The target, a DUF4332 domain-containing protein: MRCPEIDDLEFSERGKLAVKEIRRIKEINQWLSATITVGTFANIFAGNGIIKSHYNLTQTDFDAFSTALKSSPSIARKTIETISGLQAIKAKTSKERQFWKAVYNGCEAAK

The starting design, a 66-residue minibinder: MSKEEKRKKLEIFIEFLESRIEYQEEIRKVDIKNGEDDEEYRIAYAAIYNGLETAYEIAKKILEEL

A model of the two together, with the target as the first chain:
């Protein structure tokens, strides 16, 4: 049984920029006629991306994210994949690296 | 689709490209500020940046012709 949780994640300065960009890309991509339910992304990118909030992120949250991407335009998936992949490579903490890897893997699984 | 709808969609795409370019610039500023601008990653970021800029310039040129 997998029981990894990502809790008390504090995004780096770089990570906060990435969270902000991903939230903005979601808003812009609504012109592509993709209606993404707010709850699907809220668990992963909740808060402001500027201020850390307490989250218990599990594989279920990332699976829901991946499922939502399957019904989204591929430009959204590819963009989030690129951002998360580069963030994971540069991450300074194990928690942030795990988060960005989980986002990246969710994008890959949504193909 | 009307000419007006095509123009609107192109404007939204340009906005998307501008957002992506600004993000790449902000990330680079943070990496330089923190002394974390490794050559290997700088090359990857430059490749992404140049691709975005090329698409942006082409899209803007197309918009001017509409």
């Amino acid at each position: 049984m997998r029981c990894p949780e990502i809790d008390d994640l504090e995004f780096s300065e770089r990570g906060k920029l990435a969270v902000k960009e991903i939230r903005r890309i979601k808003e812009i991509n609504q012109w592509l006629s993709a209606t993404i339910t707010v709850g699907t992304f809220a668990n992963i990118f909740a808060g402001n991306g500027i201020i850390k909030s307490h989250y218990n992120l599990t594989q279920t949250d990332f699976d829901a994210f991946s499922t939502a991407l399957k019904s989204s335009p591929s430009i959204a998936r590819k963009t989030i994949e690129t951002i998360s992949g580069l963030q994971a490579i540069k991450a300074k903490t194990s928690k942030e690296r795990q988060f960005w890897k989980a986002v990246y893997n969710g994008c890959e699984a949504a193909k | 689709m009307s000419k007006e709808e095509k123009r609107k969609k192109l404007e939204i795409f340009i906005e998307f490209l501008e957002s992506r370019i600004e993000y790449q610039e902000e990330i680079r500023k943070v990496d330089i500020k923190n002394g974390e601008d490794d050559e290997e990653y700088r090359i990857a970021y430059a490749a992404i940046y140049n691709g975005l800029e090329t698409a942006y310039e082409i899209a803007k040129k197309i918009l001017e012709e509409l």

The binder's first helix lay along a largely helical site. At one end, binder I12 and F16 met a hydrophobic patch formed by target I25, I28, W31 and I75. In the middle, binder S19 and Y23 hydrogen-bonded to the target, and farther along, binder D31 and K33 formed salt bridges with target R14 and E13. All structures and binding effects described here came from computation rather than experiment.

## Variant 1

Mutating S to Y at position 19 and D to S at position 31 gave a poorer predicted binder than the starting design. The tyrosine lay against target R24 and I28 but gave up serine's hydrogen bonds to target E21 and R24, while binder S31 lost the salt bridge to target R14. The added packing apparently could not repay these polar losses.

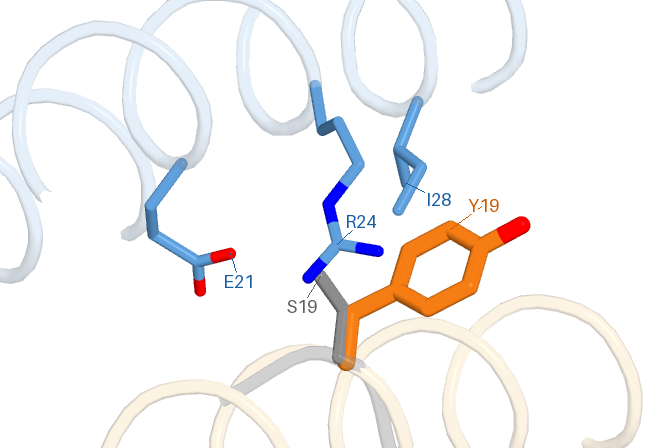
S to Y at position 19 near target E21, R24 and I28, with the old side chain gray, the new one orange and target residues blue. These views use one predicted model apiece and draw its polar contacts as dashes; the text counts only contacts that most of the models share.

## Variant 2

With F to W at position 16, E to L at 26 and N to Q at 34, the design underperformed in silico. Tryptophan reached target T79 but left target I25, suggesting that the larger ring fitted the patch less well. The other two positions kept their contacts.

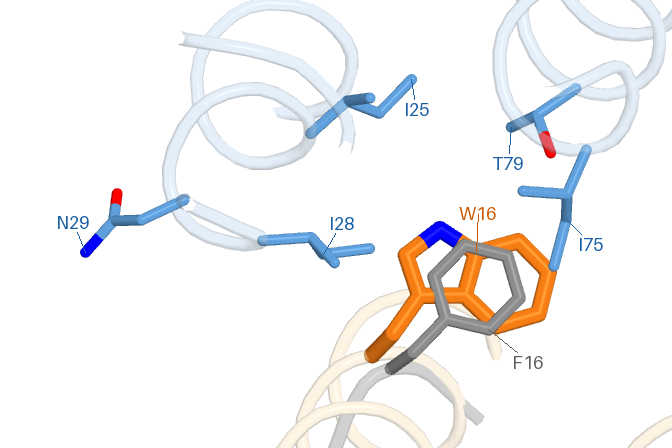
F to W at position 16 among target I25, I28, I75 and T79.

## Variant 3

Y to F at position 23 with I to P at 27 came out far behind in the prediction, and no reliable complex was modelled. Phenylalanine lacks the hydroxyl that had bonded to target Q87. Proline replaced a side chain resting on target R14 and L17, and may also have distorted the helix.

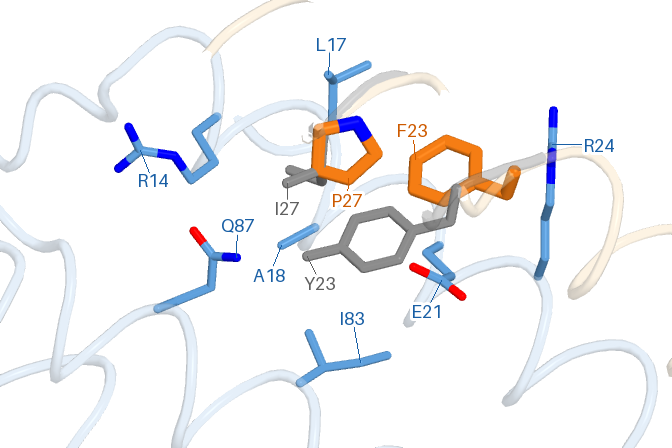
Y to F at position 23 and I to P at 27, with target R14, L17, I83 and Q87.

## Variant 4

Together, E to Q at position 15, R to K at 20 and E to Q at 36 were predicted to destabilize the complex. The lysine only grazed target E21 and T79, both engaged by arginine, and neutral binder Q36 lost the salt bridge to target K92. Either loss could have mattered.

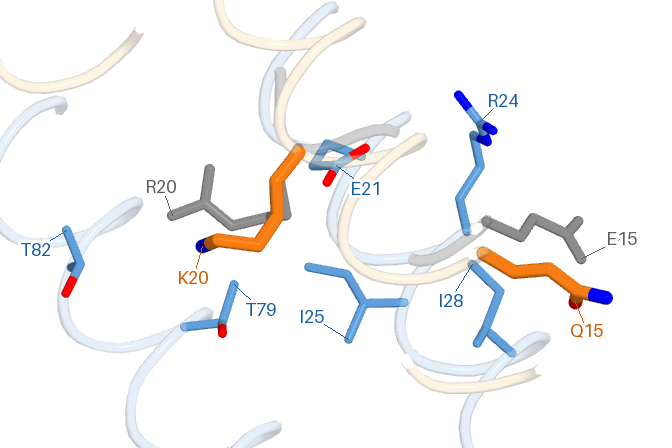
R to K at position 20 and E to Q at 15, near target E21, R24, I28 and T79.

## Variant 5

K to L at position 9 with F to M at 16 came out ahead in the prediction and became the best design so far. Leucine found target L32, where lysine had no lasting partner. Flexible methionine kept target I25, I28 and I75 and added T79. Both plausibly improved hydrophobic packing, though their effects were not separated.

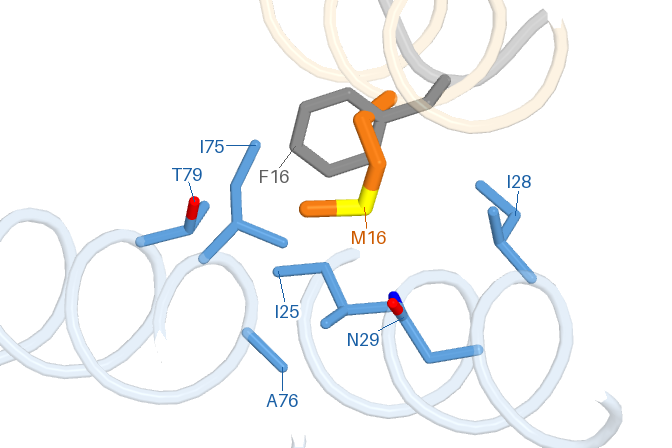
F to M at position 16 among target I25, I28, I75 and T79.

## Variant 6

Adding S to T at position 2, F to R at 13 and I to T at 48 produced a better predicted binder, and all three were carried forward. None of the new side chains touched the target consistently, and phenylalanine's contact with target I75 was gone. Binder V30 gained target R14, but the contacts offered no clear explanation.

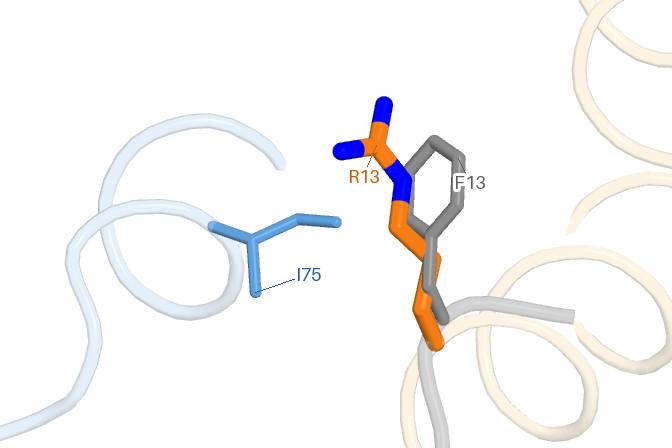
F to R at position 13 beside target I75.

## Variant 7

Reverting M to F at position 16, alongside E to A at 64, underperformed the best design so far in silico. The ring missed target I28, and binder L9 lost target L32. Since position 64 had no regular target contact, the loss of methionine was the likelier cause.

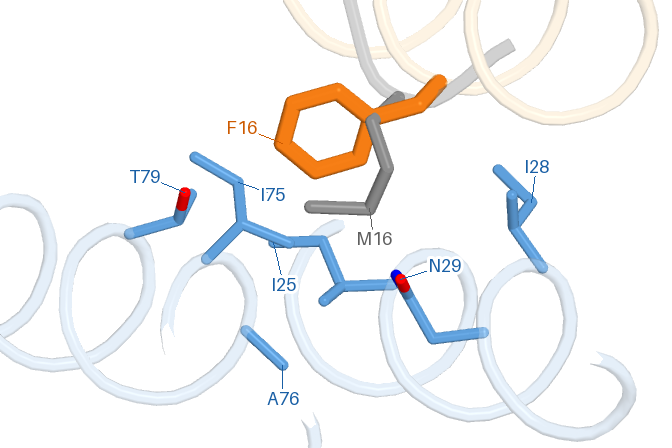
M to F at position 16, with target I25, I28, I75 and T79.

## Variant 8

M to T at position 16 and I to W at 27 made a poorer predicted binder. Threonine hydrogen-bonded to target N29 but retained only target I75 among methionine's packing partners. Tryptophan added contacts, including a hydrogen bond to target E21, yet these gains seemingly did not offset the thinner hydrophobic coverage.

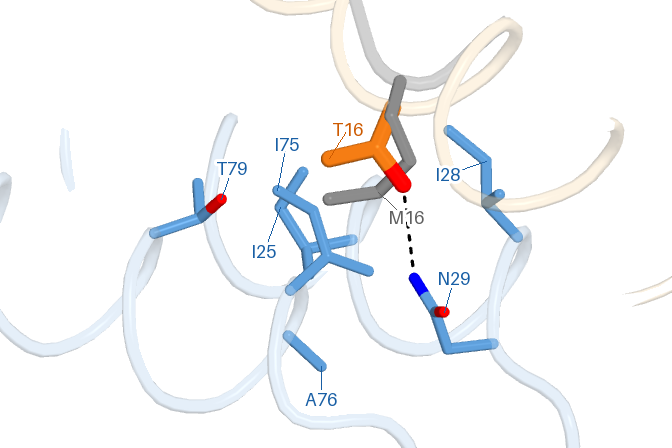
M to T at position 16 near target I25, I28, N29 and I75.

## Variant 9

Combining Y to W at position 23, E to Y at 26 and V to N at 30 was predicted to destabilize the complex severely, leaving the binder's placement uncertain. Binder Y23 had nestled among target L17, A18, E21 and I83, where tryptophan may not fit. The other mutations could have disturbed packing on target E13, R14 and L17.

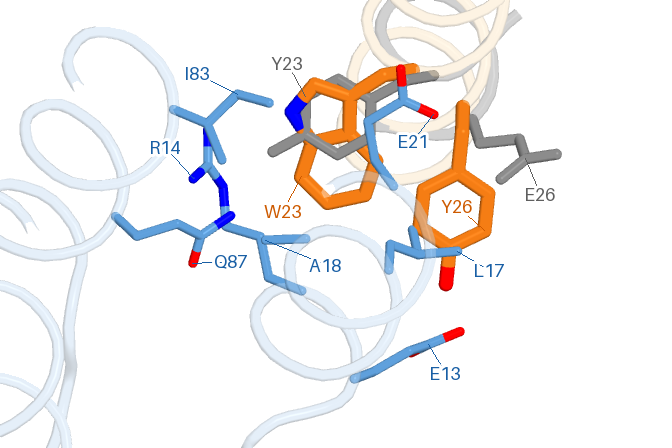
Y to W at position 23 and E to Y at 26, laid onto the earlier design's pose near target L17, A18, E21, I83 and Q87.

## Variant 10

The variant with E to D at position 15 and E to H at 36 came out behind in the prediction. Aspartate still touched target I28, but histidine lost the salt bridge that binder E36 now made with target K90. An acid probably suited that lysine-bearing edge better.

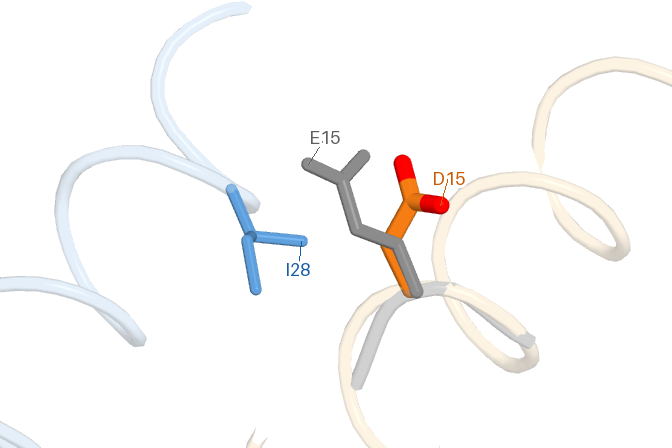
E to D at position 15 beside target I28.

## Variant 11

Mutating E to A at both positions 15 and 26 left the prediction about level, and the pair was not kept. The alanines still met target I28 and L17, respectively, suggesting that neither contact needed a carboxylate.

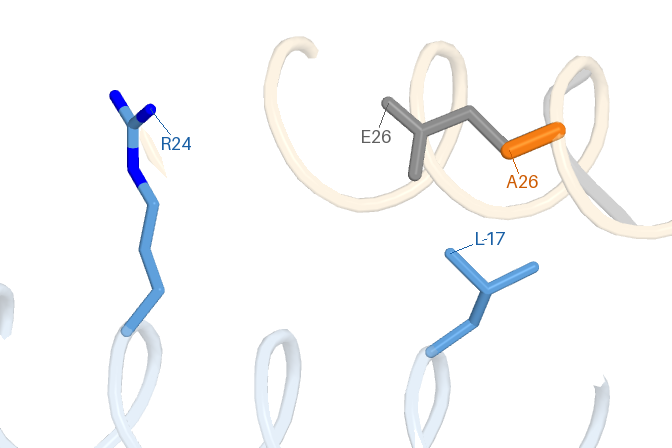
E to A at position 26 near target L17 and R24.

## Variant 12

I to G at position 12 with E to A at 15 was predicted to stabilize the complex, giving a new best design so far. Glycine only brushed target L32, on which isoleucine had rested, and alanine kept target I28. Meanwhile, binder K8 gained target L32, and binder M16 gained target N29 and A76. Glycine usually costs helix stability, but less bulk may have let the helix settle closer. A contribution from alanine could not be excluded.

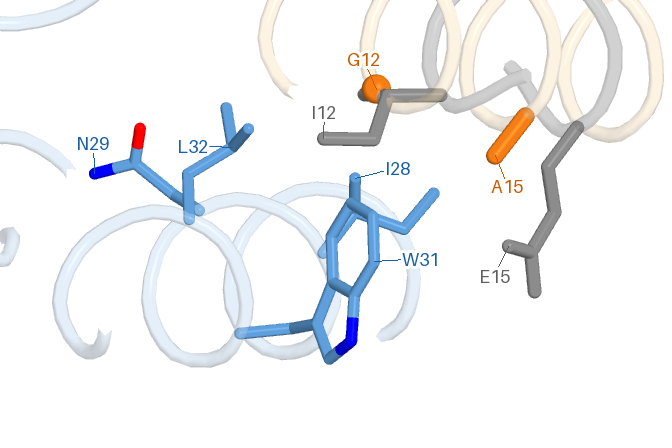
I to G at position 12 and E to A at 15, with target I28, N29, W31 and L32.

## Variant 13

M to R at position 16, R to M at 20 and Y to L at 23 yielded a far poorer predicted binder, with no dependable binding geometry. Arginine would have brought charge into the hydrophobic patch, while leucine could not reproduce tyrosine's hydrogen bond to target Q87.

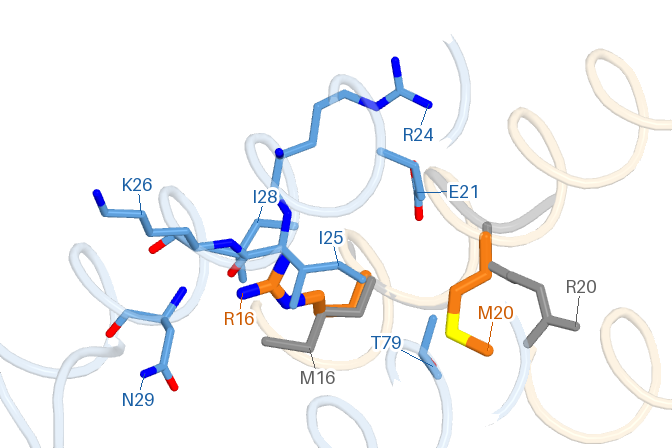
M to R at position 16 and R to M at 20, superimposed on the earlier design's pose near target E21, I25, I28 and T79.

## Variant 14

With R to T at position 20 and D to W at 31, the design greatly underperformed in silico and could not be placed with confidence. The original residues had engaged target E21 and R14, respectively, so removing both complementary charges may have loosened the helix.

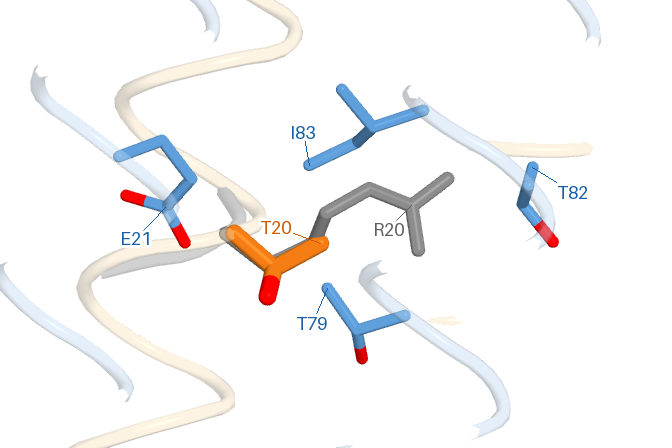
R to T at position 20, laid onto the earlier design's pose near target E21, T79, T82 and I83.

## Variant 15

R to Q at position 20 plus V to A at 30 came out behind in the prediction. Glutamine added a hydrogen bond to target E21 and packing on T79, but removed a positive charge near that glutamate. Alanine kept target E13 while losing target L17. Either the charge or the packing may have been missed.

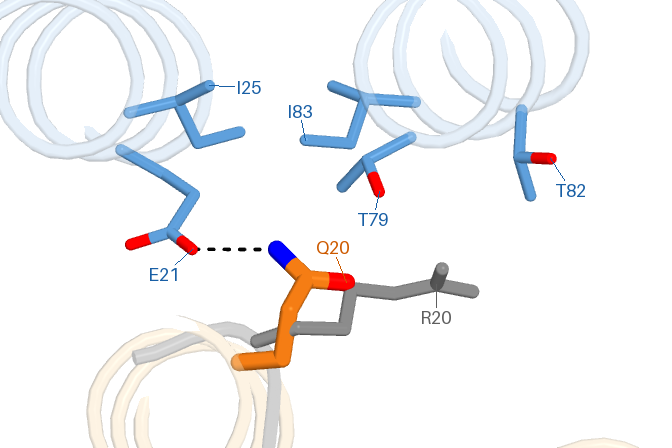
R to Q at position 20 among target E21, I25, T79 and I83.

## Variant 16

Mutating G to Q at position 12 and R to E at 20 was predicted to destabilize the complex. Glutamate hydrogen-bonded to target T79 but may have been repelled by target E21. Glutamine made little contact, and binder K8 lost target W31 and L32, consistent with added bulk holding the helix away.

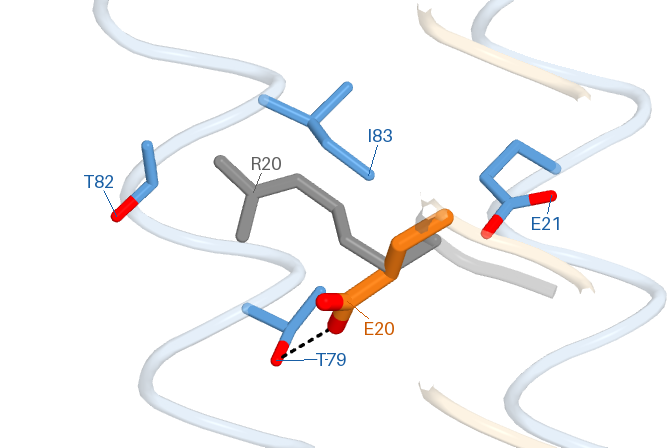
R to E at position 20 near target E21, T79, T82 and I83.

## Variant 17

L to I at position 9, G to V at 12 and V to H at 30 underperformed in silico. Valine reached target L32, but isoleucine lost leucine's contact with target I36. Histidine traded target E13 and L17 for R14, and the salt bridge from binder K33 to target E13 disappeared. The fit seemed to suffer at both ends.

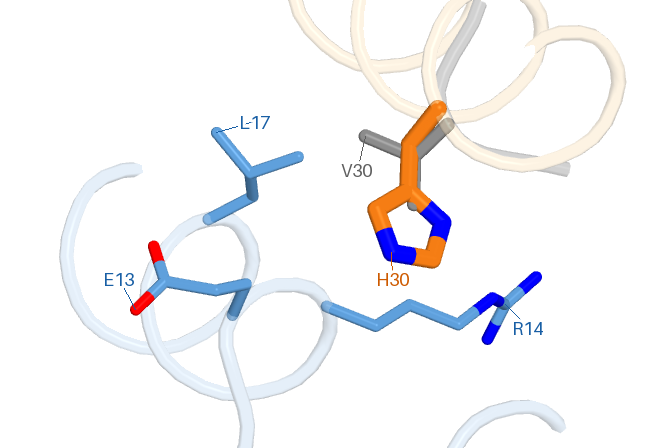
V to H at position 30, with target E13, R14 and L17.

## Variant 18

L to M at position 17 with D to E at 31 came out far behind in the prediction. Methionine preserved the contact with target I75, whereas glutamate lost the salt bridge to target R14. Binder E36 also switched from target K90 to R14. The charge was unchanged, so side-chain length at position 31 probably mattered.

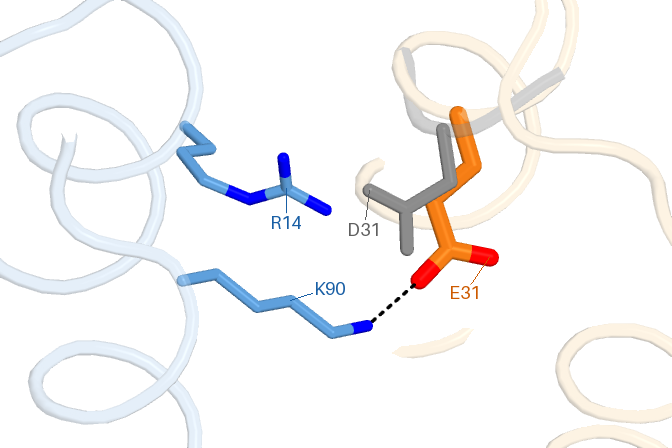
D to E at position 31 near target R14 and K90.

## What the predictions favored

Variant 12 was the best overall, a far better predicted binder than the starting design, with a confidently modelled interface. It carried S to T at position 2, K to L at 9, I to G at 12, F to R at 13, E to A at 15, F to M at 16 and I to T at 48.

Its sequence: MTKEEKRKLLEGRIAMLESRIEYQEEIRKVDIKNGEDDEEYRIAYAATYNGLETAYEIAKKILEEL

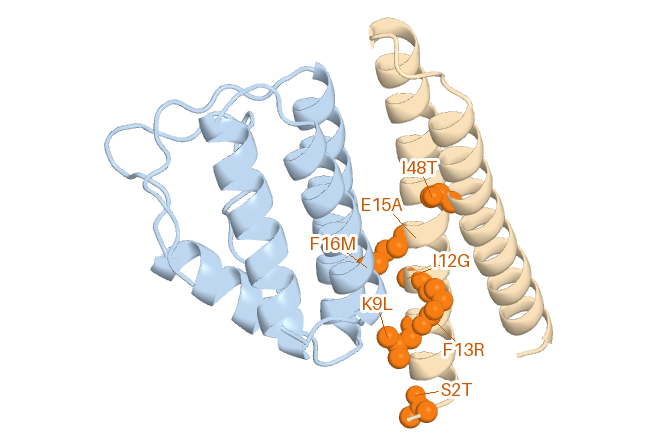
The final complex, with the target pale blue, the binder pale orange and side chains that differ from the start as orange spheres.

At the hydrophobic end, the predictions favored a flexible methionine at binder position 16 against target I25, I28 and I75, with leucine at binder position 9 and small residues at 12 and 15. In the middle, they favored binder S19 and R20 beside target E21, and binder Y23 both packing and hydrogen-bonding to target Q87. Beyond it, binder I27 and V30 covered target L17, while binder D31, K33 and E36 paired with target R14, E13 and K90, respectively.

Because mutations came in groups, these individual preferences remained inferences. On the binder, the predictions argued against aromatic or polar residues at position 16, added bulk at 12, proline within the contacting helix, and replacing R20, Y23 or D31, even with close chemical relatives.